Designing a minibinder for fungal ribosomal protein L38e

The starting design is a helical minibinder of 93 residues: SESPDLEETVRAYRRIVERVEREIRRAKRSGRSDERFARRIVRTARELVRGRDPRFARSTFLLFYLIAEDLGLPELAEAFLEAREDAVRRLSS

Its target is ribosomal protein L38e from fungi: MPREINDIKTFLEISRRKDASSARIKKNKATGQTKFKVRCQRYLYTLAVKDNDKAEKLKQSLPPSLTISETPKKNAKGKRVAKSS

Co-folded model of the target and the binder:
């Protein structure tokens, strides 16, 4: 069952739970939001983060116990050359 | 099916986080948030992650930054962000 969360503190606590197994991260270009979804035993917890800097910090803070996948696909070592939009 | 190294990394992560988060929350309860106290907590965190992958250190310092920021401890949050930046520099050198 999906559960929406409005606050990063609660999401950080959930992401460290022993029953948390994976996280999916998706950036929506149209809204500028990044959505984080953490799969636990009962629920899929969702947090939307609008601040890109905060979203990057949250992504890099996630515990090693989570299997992390990103959408759109990440370029493992390559970085996007295009800086101009 | 999981690597033994990952299992050990997860256990180390949990122990380090519990230890340092306890110090952060103690600082909040005691009202201590000066720069000297903040540097002491960050030094402890640095010692606990010493010898680990710089990405592990970056991740843990960012977690502690987010916790300190949430608790309204700006000197400590800044000190963890500085420690995170040091770890990032090691990744790019």
């Amino acid at each position: 069952m999906p559960r929406e969360i409005n606050d990063i503190k609660t999401f950080l606590e959930i992401s460290r739970r022993k029953d948390a197994s994976s996280a999916r991260i998706k950036k929506n270009k149209a809204t500028g939001q990044t959505k984080f979804k953490v799969r636990c035993q009962r629920y899929l917890y969702t947090l939307a983060v609008k601040d890109n800097d905060k979203a990057e910090k949250l992504k890099q803070s996630l515990p090693p116990s989570l299997t992390i996948s990103e959408t759109p696909k990440k370029n493992a070592k390559g970085k996007r050359v295009a800086k101009s939009s | 099916s999981e690597s033994p190294d990952l299992e050990e990394t997860v256990r180390a992560y949990r122990r380090i986080v519990e230890r340092v988060e306890r110090e952060i929350r103690r600082a909040k309860r005691s009202g201590r948030s000066d720069e000297r106290f903040a540097r002491r907590i960050v030094r402890t965190a640095r010692e606990l992650v010493r010898g680990r992958d710089p990405r592990f250190a970056r991740s843990t310092f960012l977690l502690f930054y987010l916790i300190a920021e949430d608790l309204g401890l700006p000197e400590l949050a800044e000190a963890f962000l500085e420690a995170r930046e040091d770890a990032v520099r090691r990744l790019s050198s």

All structures and binding outcomes here are computed, and none has been measured in the laboratory. Residues belong to the binder unless marked as the target's.

On binder helix 1, T9, V10 and Y13 rest against the target's P63–S65 loop, while R14, V17 and E21 engage target R16. On helix 3, L62, L63 and L66 cover target L12, K57, L58, Q60 and S61. S59 hydrogen-bonds to the backbone of target Q60, and E69 forms a salt bridge with target K54. From helix 4, L81 meets target K57 and R84 meets target Q60. Each candidate is made from the running best, initially this design.

1. Would the L6F, V17T, R58A, E69N candidate bind more strongly or more weakly? Prediction: far more weakly. F6 reaches target S65, T17 hydrogen-bonds to target R16, and position 58 moves from target Q60 to target S61. Neutral N69 loses the salt bridge to target K54, the binder shifts, and S59 loses its hydrogen bond. These losses may outweigh the new contacts.

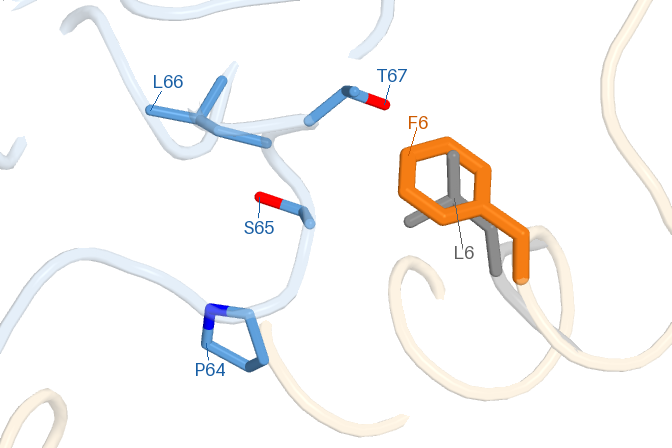
L6F near target P64 and S65, with the old binder laid onto the new pose (old side chain gray, new one orange, target residues blue). Only one of the repeated predictions is pictured each time, with dashes for its possible hydrogen bonds; a bond that most other predictions lack is treated as absent in the text.

2. Do S59H, E69S, L81E and R84A strengthen or weaken the complex? Prediction: they weaken it greatly. The original residues supply two hydrogen bonds to target Q60, the salt bridge to target K54 and packing against target K57. The candidate has no reliable placement, possibly because so many anchors change at once.

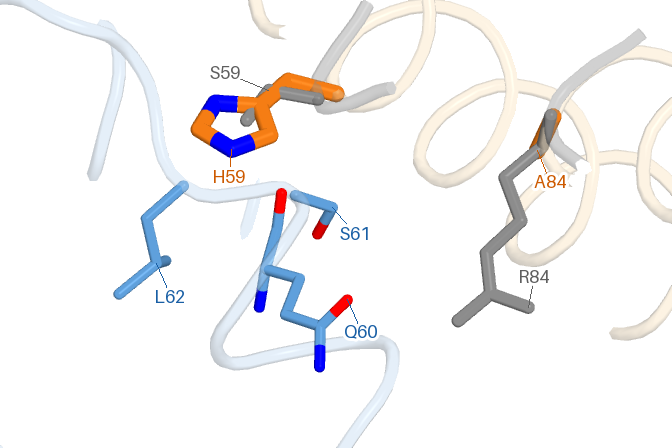
S59H and R84A near target Q60 and S61.

3. Is the E21W, R58N, L62H, I67W candidate an improvement in binding? Prediction: no, a large regression. E21W removes the charge that pairs with target R16, and L62H puts a polar ring where leucine lies against target K57, Q60 and S61. Two tryptophans also add considerable bulk. The modelled arrangement is too uncertain to show which change matters.

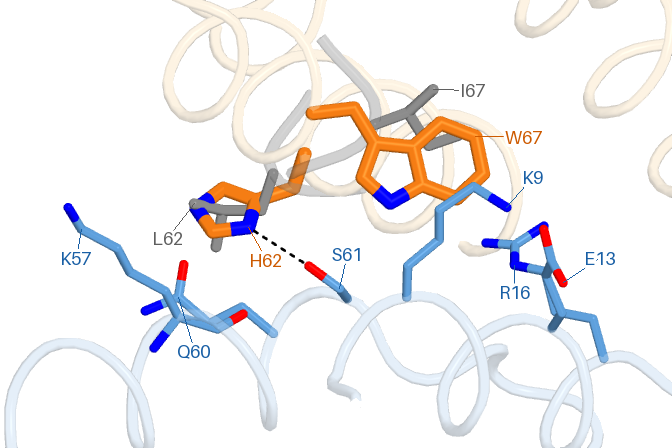
L62H and I67W with target R16, K57, Q60 and S61.

4. Does V17Y outperform the running best? Prediction: no, it falls far short. Valine sits against target R16, and this substitution alone leaves the binder without a dependable pose. The site probably suits a compact side chain better than a large aromatic ring.

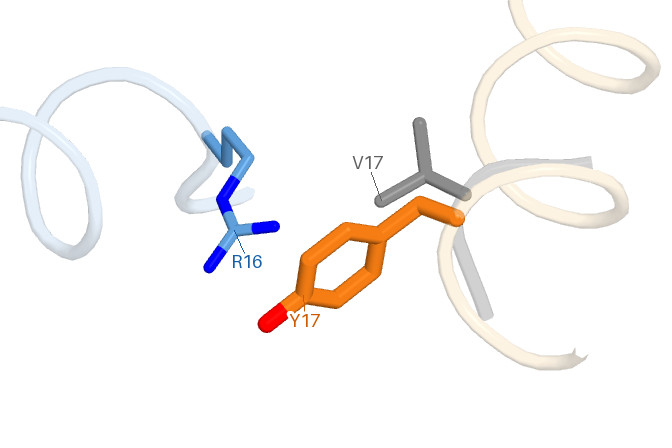
V17Y beside target R16, overlaid on the earlier design's pose.

5. Does binding improve with V10F, Y13F, R14T and R58A? Prediction: no, it declines sharply. V10 and Y13 normally flank target P64, R14 hydrogen-bonds to the backbone of target R16, and R58 touches target Q60. The new contacts are unresolved, but crowding at the loop and the lost reach of both arginines are plausible causes.

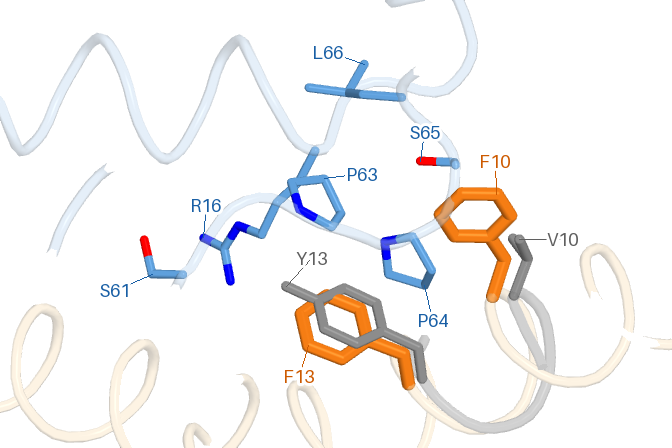
V10F and Y13F near target P63, P64 and S65, overlaid on the earlier design's pose.

6. Would Y13E, R14L, L66F and D70N make a stronger or a weaker binder? Prediction: a much weaker one. Y13E replaces the ring lying on target P63 and P64 with a charge, while L66F enlarges a side chain fitted against target L12 and L58. Either could spoil nonpolar packing, though no trustworthy pose emerges to separate the four effects.

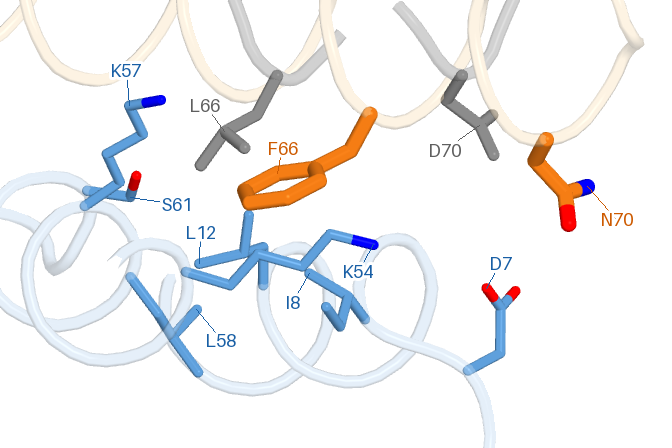
L66F and D70N with target I8, L12, K54 and L58.

7. Does D70S strengthen or weaken the complex? Prediction: it strengthens it. Serine touches target K9 as aspartate does, and neighbouring L71 now joins that contact. Although an acid beside a lysine looks attractive, D70 shows no salt bridge, and the smaller, neutral serine may let the helix settle closer. D70S is carried forward.

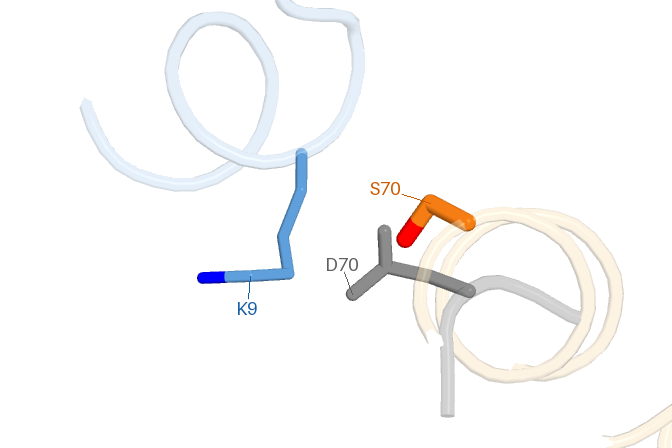
D70S beside target K9.

8. Do R25F and S70Q represent an improvement? Prediction: no, a major regression. Phenylalanine cannot keep the salt bridge from R25 to target E13, although it removes a positive charge near target K9. Glutamine may be too long for serine's place against that lysine. With the binder's position uncertain, neither explanation can be confirmed.

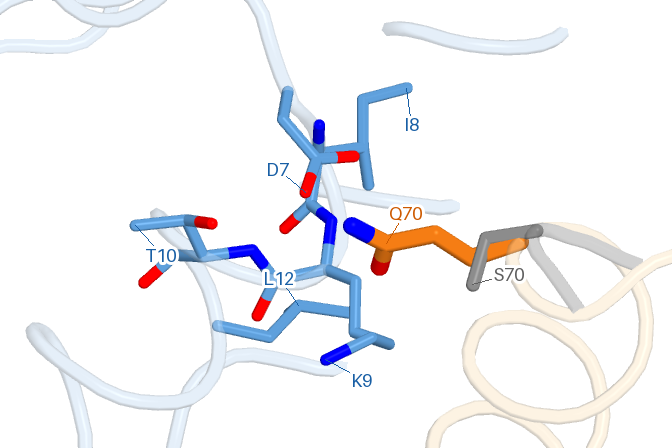
S70Q near target I8, K9 and L12, overlaid on the earlier design's pose.

9. Does L66R outperform the running best? Prediction: no, it does far worse. L66 nestles among target L12, K54, K57 and L58, and the arginine version finds no convincing fit. A positive charge is probably unwelcome between two leucines and two lysines. As a lone substitution, this points directly to the importance of L66.

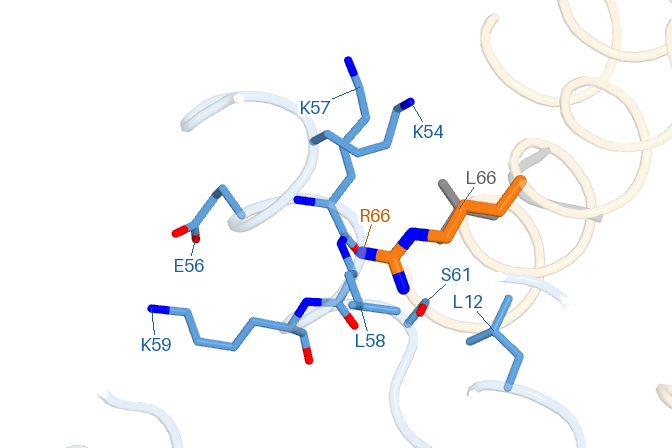
L66R among target L12, K54, K57 and L58, overlaid on the earlier design's pose.

10. Compared with the running best, do L62A and I67L improve binding? Prediction: yes, binding improves. A62 keeps leucine's contacts with target K57, Q60 and S61, while L67 only grazes target L12. R58 gains contact with target Q60, and L63 with target S61, although Y13 leaves target R16. Less bulk at 62 may seat the helix better, but the two effects are not separated. Both substitutions are kept.

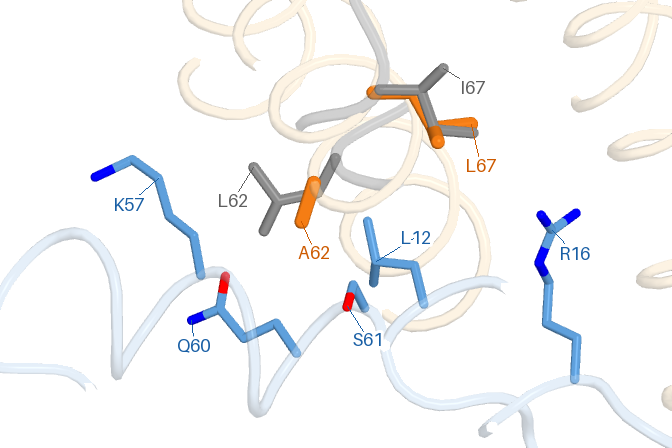
L62A and I67L with target L12, K57, Q60 and S61.

11. Would the V17Y, L63A candidate be stronger or weaker? Prediction: far weaker. Alanine trims away much of the side chain that meets target L12 and S61, and no clear binding arrangement remains. Because tyrosine beside target R16 is already harmful alone in candidate 4, the cost of L63A is unknown.

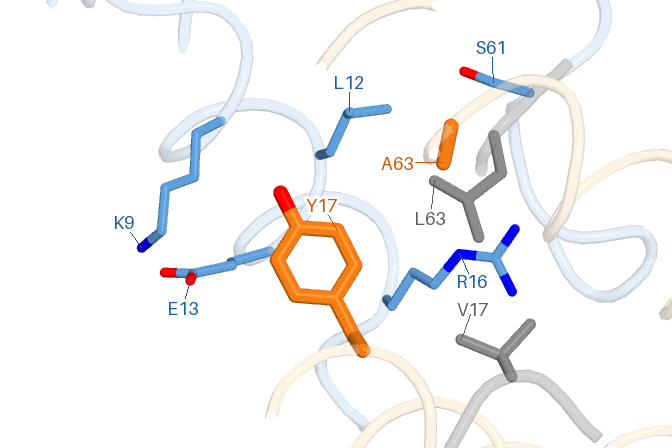
L63A and V17Y with target L12, R16 and S61.

12. Do R25D, E69D, A79R and E85D strengthen or weaken the complex? Prediction: they strengthen it. The shorter D69 keeps the salt bridge to target K54. D25 gives up arginine's bridge to target E13 and only brushes target K9, while L81 loses target K57. Positions 79 and 85 make no lasting target contact before or after. The contacts do not explain the gain. All four substitutions are carried forward.

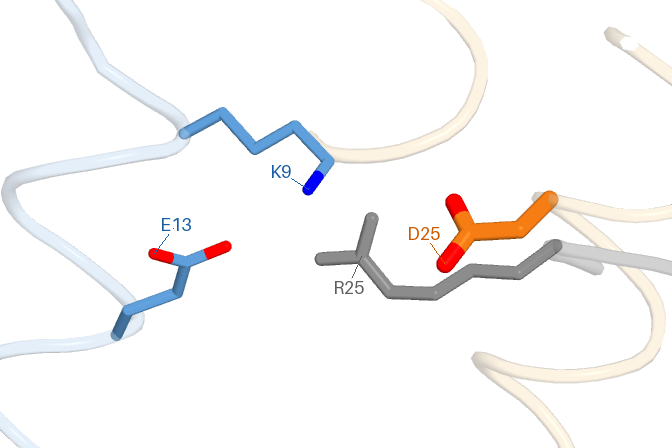
R25D near target K9 and E13.

13. Is the L63F, D69E, S70G, R84N candidate an improvement? Prediction: no, a large step back. F63 keeps target L12 but loses target S61, and G70 loses serine's faint contacts. E69 still pairs with target K54, N84 hydrogen-bonds to target K57 and Q60, and L67 gains target K9. A poorer fit at 63, or glycine loosening the helix, could be responsible.

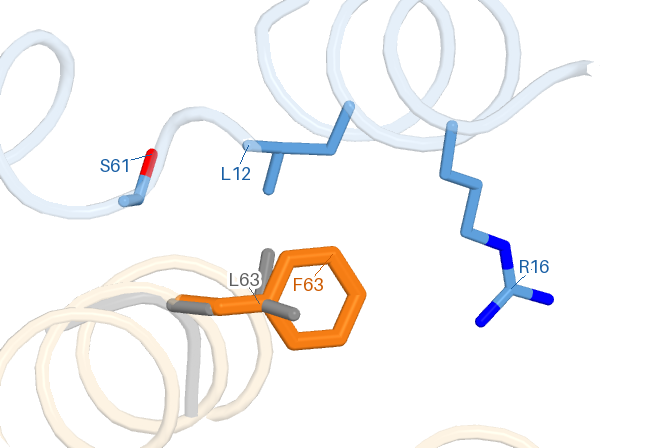
L63F near target L12, R16 and S61.

14. Does the L6K, V17Y candidate outperform the running best? Prediction: no, it trails by a wide margin. K6 only skims target P64, where leucine packs, and V10 loses that proline too. Y17 does lie against target R16, but the salt bridge from E21 to that arginine disappears, again suggesting that the ring disturbs this site.

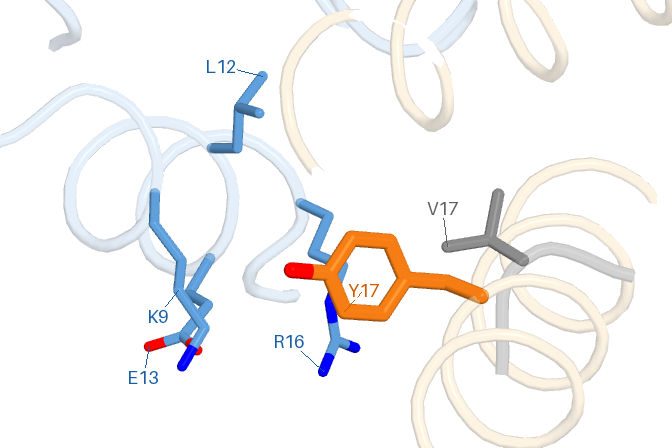
V17Y with target K9, L12, E13 and R16.

15. Does binding improve with Y13F and L66K? Prediction: no, it drops steeply. Y13F removes the hydroxyl that presumably makes the running best's hydrogen bond to the backbone of target S61. L66K brings a charge to target L12 and L58. The complex is poorly defined, and by analogy with L66R the lysine could be enough to explain it.

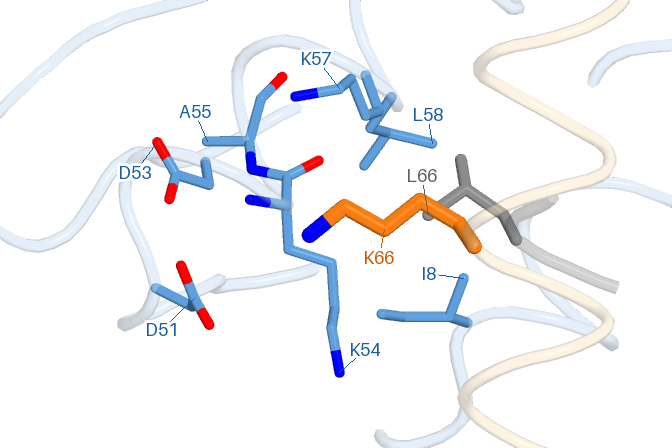
L66K near target K54, K57 and L58, overlaid on the earlier design's pose.

16. Would A62Y and L71Y give a stronger or a weaker candidate? Prediction: a much weaker one. Y62 adds target K57 to alanine's contacts, but R58 loses target Q60 and L63 loses target S61. Y71 keeps little of leucine's contact with target K9. Packing gained in candidate 10 is undone, which suggests that bulk at 62 holds its neighbours away.

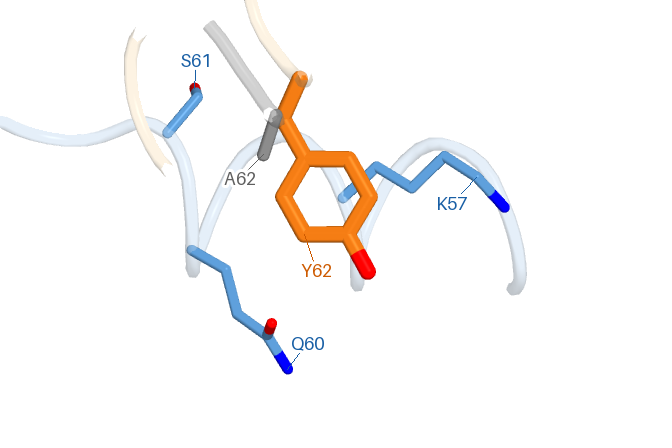
A62Y against target K57, Q60 and S61.

17. Do V17I, S59L, L63F and L71A strengthen or weaken the complex? Prediction: they weaken it severely. Side chains facing target R16, Q60 and L12 all grow, position 59 loses its hydroxyl, and the leucine against target K9 is cut short. Crowding and lost anchors are both possible, but the new contacts cannot be read with confidence.

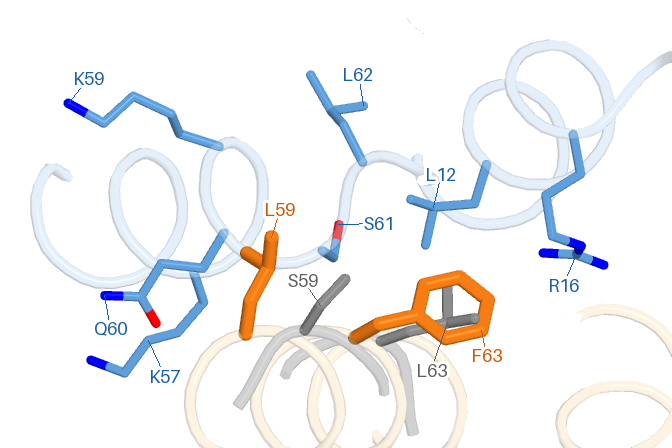
S59L and L63F near target L12, Q60 and S61, overlaid on the earlier design's pose.

18. Does E18D represent an improvement? Prediction: no, binding is about the same. Neither acid at this helix 1 position makes sustained contact with the target, so shortening it probably matters little. The running best keeps E18.

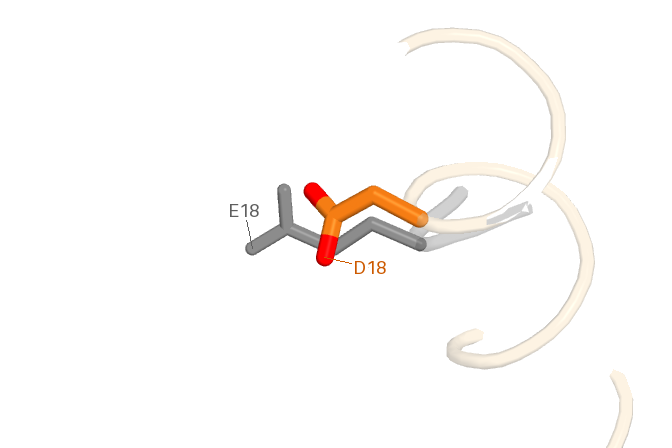
E18D, with no target residue close enough to be drawn.

The best design overall is candidate 12, which is predicted to bind far better than the start, with a confidently modelled interface. It carries R25D, L62A, I67L, E69D, D70S, A79R and E85D.

Final sequence: SESPDLEETVRAYRRIVERVEREIDRAKRSGRSDERFARRIVRTARELVRGRDPRFARSTFALFYLLADSLGLPELAERFLEARDDAVRRLSS

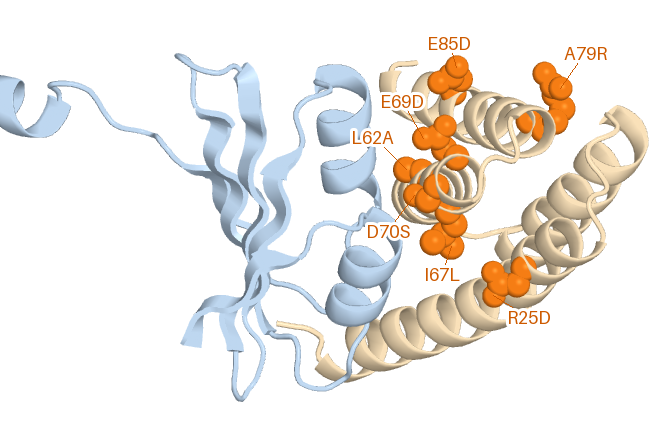
The final complex, with the target pale blue, the binder pale orange and side chains that differ from the start as orange spheres.

Against this target, the predictions favor a nonpolar centre on helix 3, with L66 against target L12 and L58, and L63 against target L12 and S61. They favor small residues alongside: serine at 70, with L71 reaching target K9, and probably alanine at 62. On helix 1, the best design keeps L6, T9, V10 and Y13 around target P64, and compact V17 and acidic E21 at target R16. Its other polar anchors are an acid at 69 for target K54 and hydrogen bonds from S59 and R84 to target Q60.

The clearest things to avoid, each predicted from a lone substitution, are a positive charge at 66 and tyrosine at 17. Combined substitutions also argue, less directly, against aromatic rings at 62 or 63, bulky residues at 59, glycine at 70 and loss of the charge at 69.